# Mutating a minibinder against a GAF domain-containing protein

Target, a GAF domain-containing protein from Gammaproteobacteria: MFQNTTDFTLYYDNKPEYYQSLVAQLSALLSIERDPVTNMAQTSAFIFQSIPELNWAGFYLNDKDTQLKLGPFQGKVACVHIPFGRGVCGSVAQTREAVCVNNVHQFEGHIACDSASNAEIVIPIIVDDKLIGVLDIDSPKVDRFTNEDVAGMELLVASFIEATQI

Starting design, an 81-residue minibinder: RRRLSRRERERMARRFERIARRLMRRFPDDEELQILGRIVLGMIKIFRRSPSSSSRRAALAKIAEKFFEQFKAAVRRLEAQ

Backbone model:
Amino acid sequence: MFQNTTDFTLYYDNKPEYYQSLVAQLSALLSIERDPVTNMAQTSAFIFQSIPELNWAGFYLNDKDTQLKLGPFQGKVACVHIPFGRGVCGSVAQTREAVCVNNVHQFEGHIACDSASNAEIVIPIIVDDKLIGVLDIDSPKVDRFTNEDVAGMELLVASFIEATQI
Amino acid sequence: RRRLSRRERERMARRFERIARRLMRRFPDDEELQILGRIVLGMIKIFRRSPSSSSRRAALAKIAEKFFEQFKAAVRRLEAQ
Repeated sequence: MFQNTTDFTLYYDNKPEYYQSLVAQLSALLSIERDPVTNMAQTSAFIFQSIPELNWAGFYLNDKDTQLKLGPFQGKVACVHIPFGRGVCGSVAQTREAVCVNNVHQFEGHIACDSASNAEIVIPIIVDDKLIGVLDIDSPKVDRFTNEDVAGMELLVASFIEATQI
Repeated sequence: RRRLSRRERERMARRFERIARRLMRRFPDDEELQILGRIVLGMIKIFRRSPSSSSRRAALAKIAEKFFEQFKAAVRRLEAQ
């Protein structure tokens, strides 16, 4: 039976090496199915269980290039629609640049879908110059994430894109 | 416990890789074994490339050991069937 690691020693000692191990794990996990719904669900659960101190991990999908719509996720119920340009996720959908916000309550245009979230990473998912959606990762701790987490999440998104028919 | 030399680590890594690939081919339809096998192969590749300090290598090896044990357990389950 497959089980994620519960020992976060390497995460705290050497984030880049920890994320390399997660890339290997996620690539293997997604190797037997290419369906996007399945792989988004597995990726969300994998991230949620493999990164300490998260309260949300999931996908928002591009809906007609005007808004994002809630996709597979782990965590509490969330906003269903996020217009492009609104909130951290909507801003990333518009700019197509990854963002790390270490206090979301100070982010201009923040959408308060979950008041317990204080830090956020959003990574755009782009294939053949088309925005598929975003990966959104939240923590209840202010200043939770570093640039090493952003880089790690970008590598995990790349693994997801490679493994998935999208 | 004695630390393995670089040559001993490389020899063991090649052995584990060959065994893992053989077992994956023997049970091609078992999804758990395929996933665990691919993780083990990926961890072997990372471990062989990493010039980490002894403390960082120990942490990575601990992660790898957990997956090696799960892989071995899956094989024992399949052989018992």

The site of interest lay near the target's N-terminus. It included the loop residues M1, F2, Q3, T5, N14 and I32, and helical surface between T9 and S31, mixing nonpolar, polar and acidic side chains. All structures and outcomes here were computed by a model, and none was verified by measurement.

Every mutation was made in the binder, on the best sequence so far, called the working design. At first this was the starting design, which the model could not place on the target with confidence.

## Binder helices 2 and 3 and the loop between them

I39Y was predicted to be about neutral for binding. The tyrosine, on helix 2, lay against target P16, E148, A151 and L155, away from the site described above, and hydrogen-bonded to the backbone of E148. Its ring and hydroxyl could suit that mixed patch, but the contacts brought no clear advantage, and the mutation was not kept.

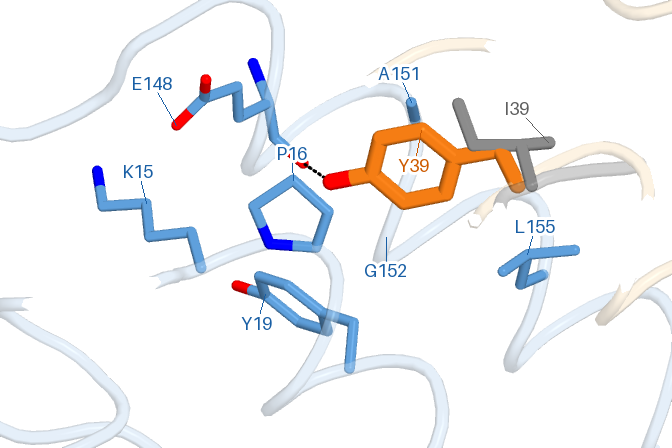
I39Y near target P16, E148, A151 and L155, with the old side chain overlaid in gray, the new one in orange and target residues in blue. In every panel, a dashed line is a polar contact in that particular model; only those that persist from model to model count as bonds in the text.

The K45E+R56I mutant's modelled grip on the target was looser than before. The pair reversed a charge on helix 2 and replaced a positive side chain on helix 3 with a nonpolar one. Neither design had a dependable pose, so contacts could not explain the loss.

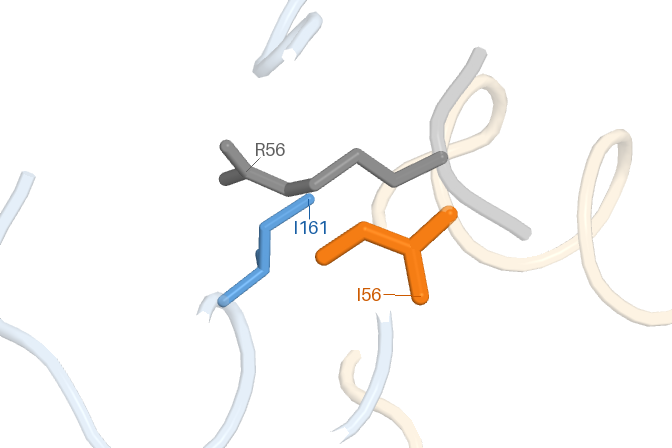
R56I near target I161, with the old binder laid onto the new pose.

With E31S+F67Q, the binder was predicted to bind less tightly. Helix 2 lost a carboxylate, and helix 3 traded an aromatic ring for a polar amide. Losing nonpolar surface may have mattered, but the placement remained uncertain and the two mutations could not be separated.

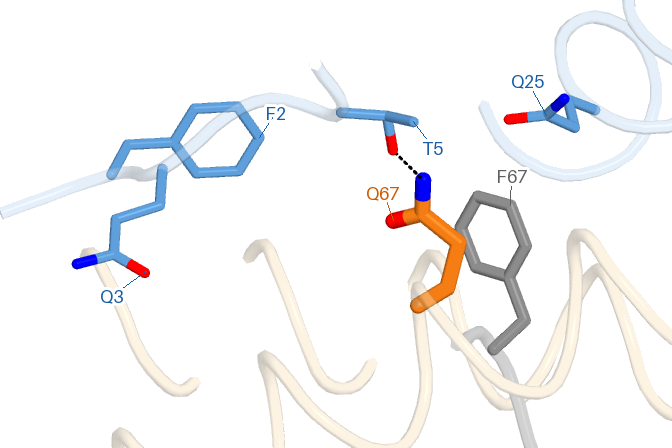
F67Q with target F2, Q3, T5 and Q25.

Against the target, I46R+L60I performed worse in the model than the working design. A long, charged side chain replaced an aliphatic one on helix 2, while helix 3 gained a beta-branched residue, which helices generally accommodate less well than leucine. No reliable interface emerged to show whether either effect mattered.

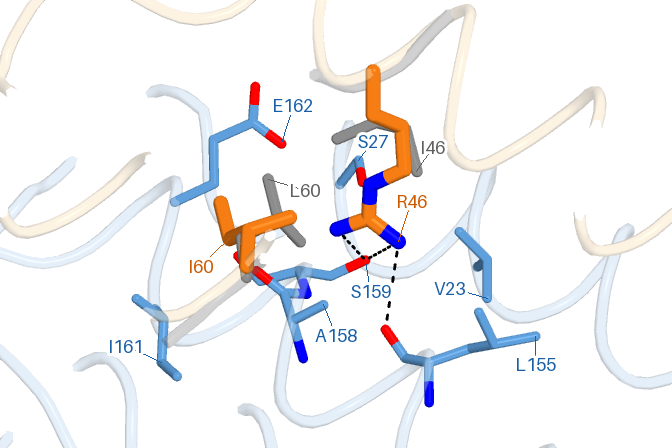
I46R+L60I overlaid on the old side chains, near target V23, S27, L155, A158 and E162.

The S50E+A59W mutant was expected to associate less readily than the working design. Two small residues grew, one into an acid in the loop and the other into a bulky indole on helix 3. The binder still had no settled position, leaving the cause open.

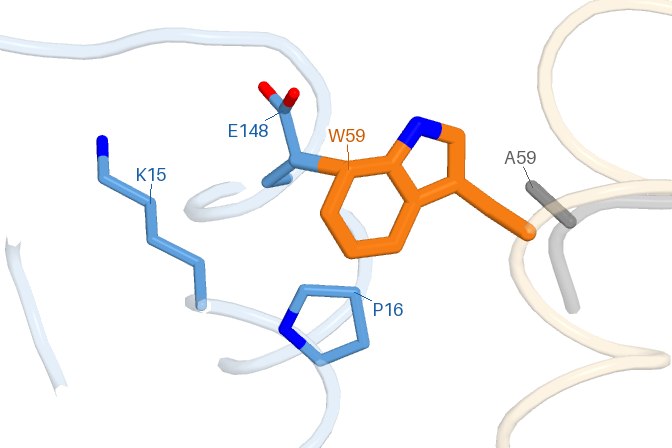
A59W overlaid on the old side chain, near target K15, P16 and E148.

I39Y+A59V was computed to destabilize binding. The placement seen with Y39 alone was no longer found with confidence. Since I39Y had been about neutral by itself, the valine was the likely liability in this combination, perhaps because it favors a helix less than alanine does.

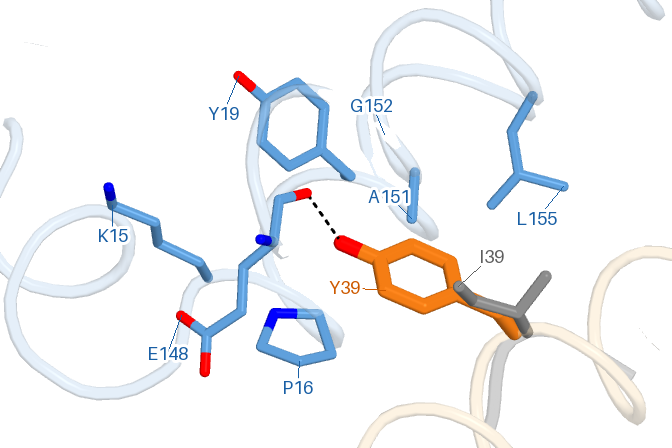
I39Y in the I39Y+A59V mutant, overlaid on the old side chain near target P16, Y19, E148 and L155.

The I46E+I63M mutant's predicted hold on the target was looser than the working design's. It put an acid on helix 2 and a more flexible nonpolar side chain on helix 3, and gave no trustworthy contacts. Both charges had now fared poorly at binder position 46, suggesting a preference for a nonpolar residue, though each had come with a second mutation.

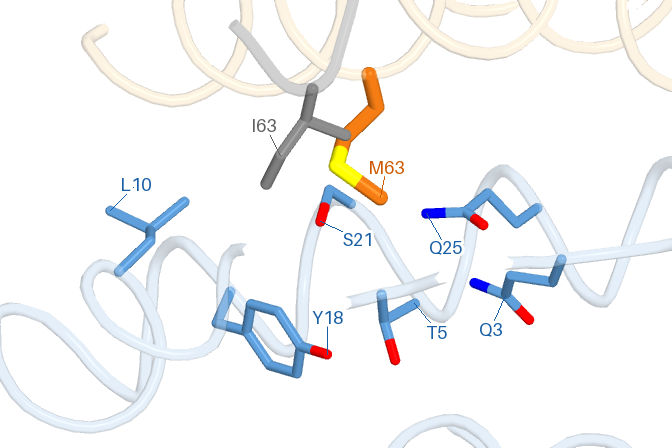
I63M with target T5, L10, Y18, S21 and Q25.

With L36D+Q70L, the binder appeared in the model to bind less tightly. Helix 2 lost a leucine and helix 3 gained one. Aspartate is costly to bury and a poor helix former, which made it a plausible cause, but there was no credible pose to check this against.

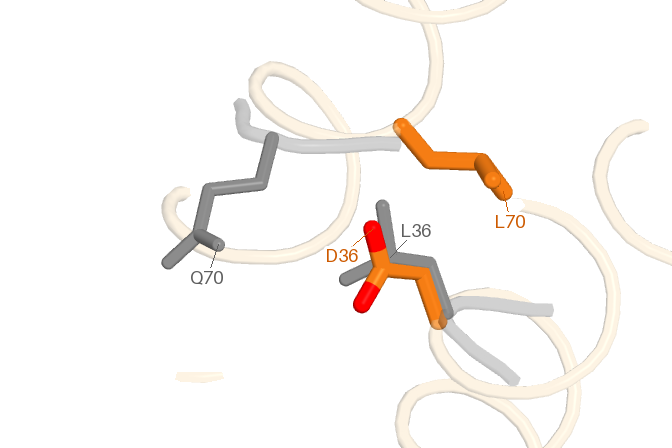
L36D+Q70L, with the old binder laid onto the new pose.

A59Q+K66R was predicted to perform worse against the target than the working design. Both mutations sat on helix 3, where one added a neutral amide and the other kept a positive charge in a different shape. The docking stayed ambiguous and offered no explanation.

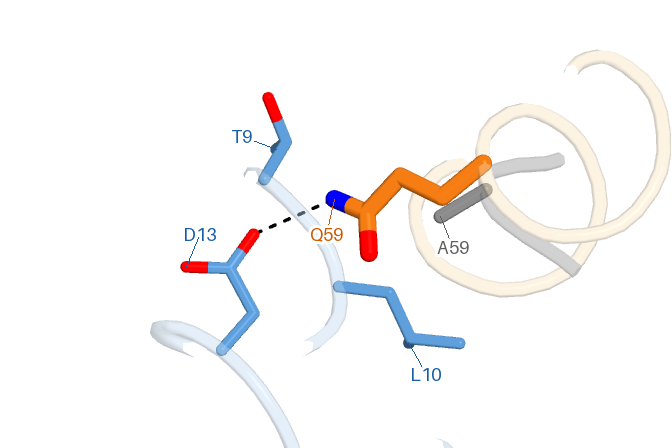
A59Q with target T9, L10 and D13.

The S53T+A59I mutant was modelled as associating less readily than the working design. It added beta-branched side chains to the loop and to helix 3, again without a well-defined interface. Tryptophan, valine, glutamine and isoleucine at binder position 59 had all appeared in poorer double mutants, so extra uncharged bulk there did not seem sufficient.

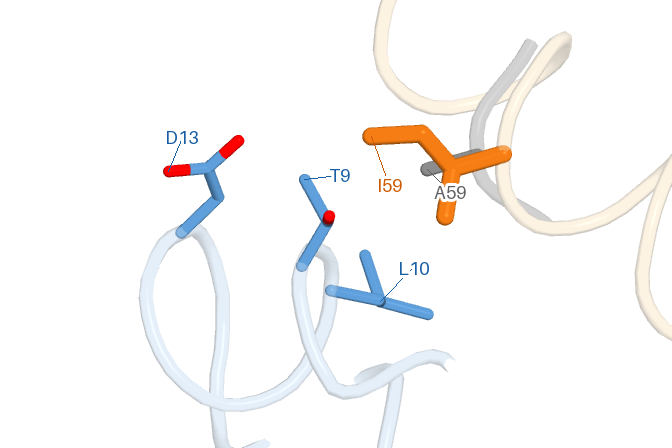
A59I with target T9, L10 and D13.

E32A+I35L came out as destabilizing for binding in the prediction. It removed an acid from the early part of helix 2 and reshaped a nearby nonpolar side chain. Both new residues generally favor helices, yet the binder's position remained unresolved and the loss unexplained. The starting sequence was still the working design.

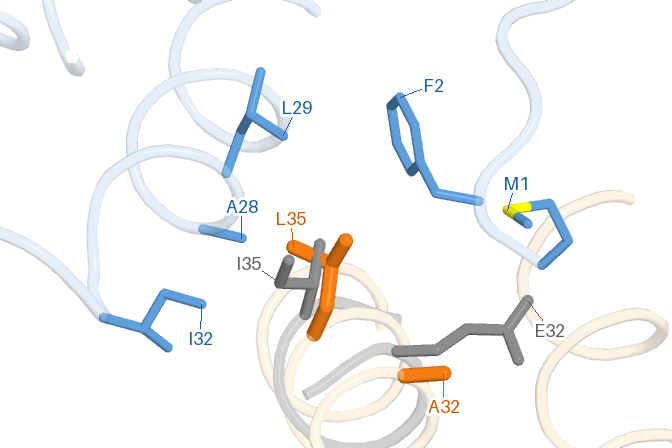
E32A+I35L with target M1, F2, A28, L29 and I32.

## The binder face opposite target M1 to A28

The M43E+A59R mutant's predicted grip was tighter than before. Where the starting design had lacked a reliable pose, binder R59 now formed a salt bridge with target D13 and rested against target T9 and L10. On helix 2, binder E43 touched target S21 and hydrogen-bonded to it.

Arginine plausibly suited its patch because its long stem could cover nonpolar surface while its charged tip reached the aspartate, an ionic pairing that none of the earlier replacements at position 59 could offer. Glutamate likewise gave the serine a better hydrogen-bond acceptor than methionine. Neither mutation was tested alone, so the credit belonged to the pair, and both were carried forward.

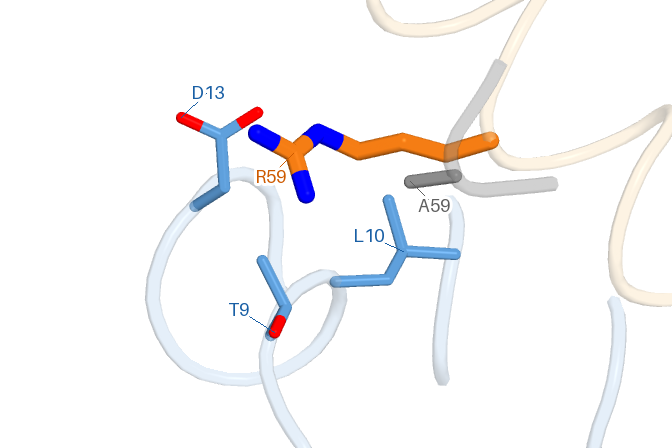
A59R with target T9, L10 and D13.

With E32H+I39N, the binder was predicted to bind far less tightly. In the working design, binder E32 had lain against target M1 and hydrogen-bonded to its backbone, while binder I39 had fitted against target F2, Q25 and A28. The mutant could no longer be placed with confidence and was dropped. Asparagine was probably a poor substitute for isoleucine beside the phenylalanine and alanine, and histidine may not have preserved the backbone hydrogen bond. Either or both could have caused the loss.

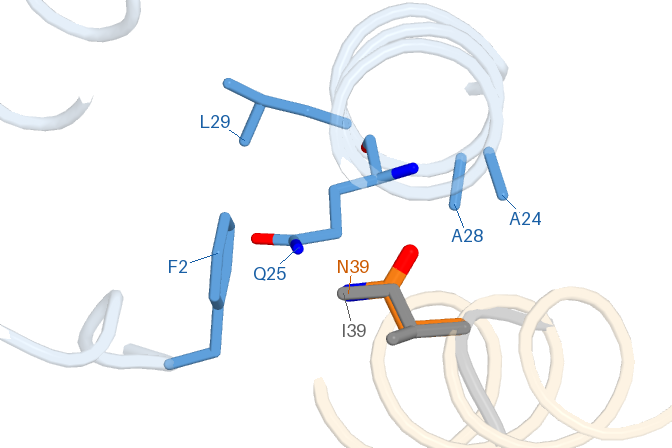
I39N overlaid on the old side chain, among target F2, A24, Q25, A28 and L29.

Against the target, R56I performed far better in the model than the working design. Binder R56, on helix 3, had contacted target E17 and formed a salt bridge with it, whereas I56 packed against target L10. The gain came despite the loss of that bridge and of a contact between binder I35 and target F2.

Covering the leucine with a compact nonpolar side chain was probably worth more than the ion pair, whose charges water can also satisfy. R56I had earlier appeared in a poorer mutant, but there it came with K45E and without M43E+A59R, so its value seemed to depend on context. This time it joined the working design.

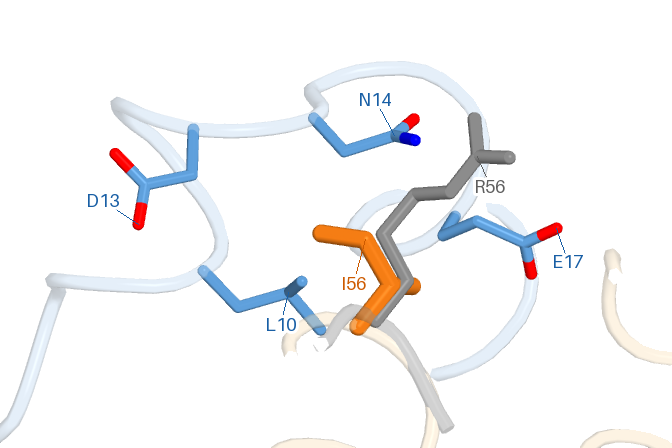
R56I with target L10, D13, N14 and E17.

## Helix 2 and the loop, along target E17 to S31

The R38K+P51R mutant was expected to associate more readily than the working design. On helix 2, binder K38 did what the arginine had done, lying against target A28 and S31 and hydrogen-bonding to S31. In the loop, binder R51 only grazed target E17, as the proline had.

These contacts did not explain the improvement. Removing proline may have relaxed the loop, or a positive charge may have helped near an acidic part of the target, but neither idea was tested apart from R38K. Both mutations were kept.

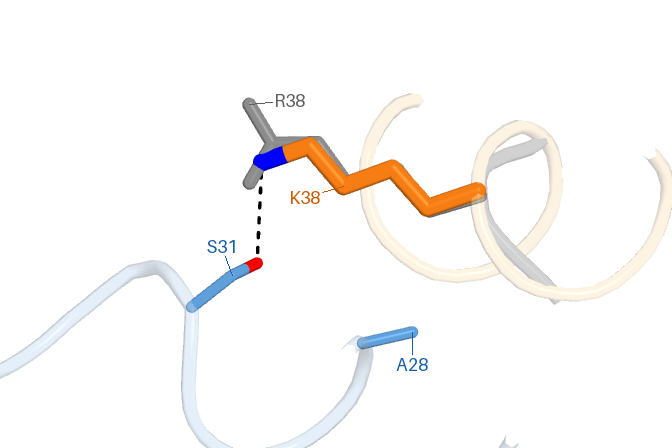
R38K with target A28 and S31.

I46L was predicted to be roughly neutral for binding. The leucine on helix 2 met target Q20 and S21, just as the isoleucine had. Elsewhere, binder I56 gained a contact with target E17, while binder R59 lost its contact with target T9 and binder K66 and F67 lost theirs with target T5. The position seemed to accept either aliphatic shape, and the working design retained I46.

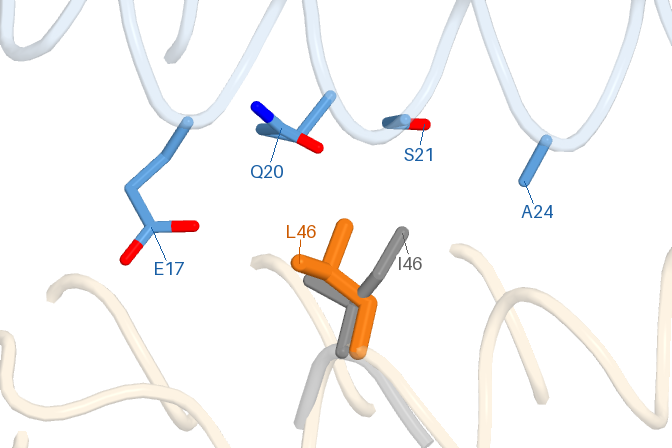
I46L with target E17, Q20, S21 and A24.

## The whole interface

The best design overall carried R38K+M43E+P51R+R56I+A59R. It was predicted to bind far better than the starting design, and its interface was modelled with confidence.

Final sequence: RRRLSRRERERMARRFERIARRLMRRFPDDEELQILGKIVLGEIKIFRRSRSSSSIRARLAKIAEKFFEQFKAAVRRLEAQ

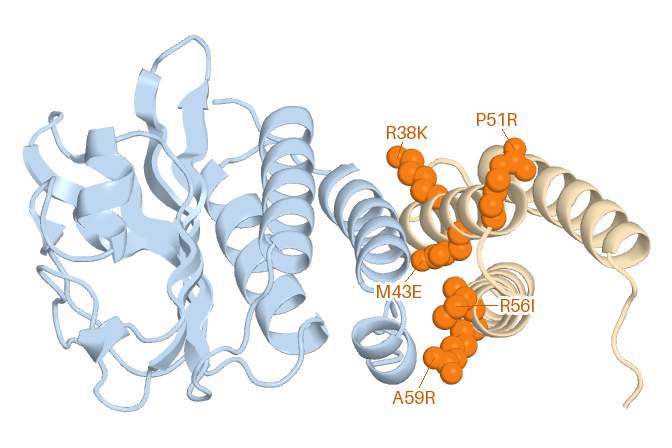
The final complex, with the target in pale blue, the binder in pale orange and the side chains that differ from the start as orange spheres.

The predictions favored a binder that covered two nonpolar patches on the target. At the first, binder I35, L36, I39 and F67 gathered around target F2, with I35 and I39 also reaching target A28. At the second, binder I56 and L60 covered target L10. Isoleucine in place of arginine at position 56 was the only gain traced to a single mutation. Between the patches, binder position 46 took isoleucine or leucine against target Q20 and S21.

Around these patches, the favored design placed polar side chains opposite specific partners. Binder R59 paired with target D13, and binder E43 hydrogen-bonded to target S21 and Q25. Binder K38 bonded to target S31, and the binder's loop serines S50 and S52 to target E17, with S52 also reaching target N14. Binder E32 and Q70 held the target backbone at M1 and Q3, respectively.

The predictions argued against charged or small polar replacements at binder positions 36, 39, 46 and 67, against giving up E32, and against uncharged bulk at position 59, although all these warnings came from double mutants. They favored nonpolar side chains over target F2 and L10, even at the cost of a salt bridge to target E17, together with an arginine facing target D13 and a glutamate facing target S21.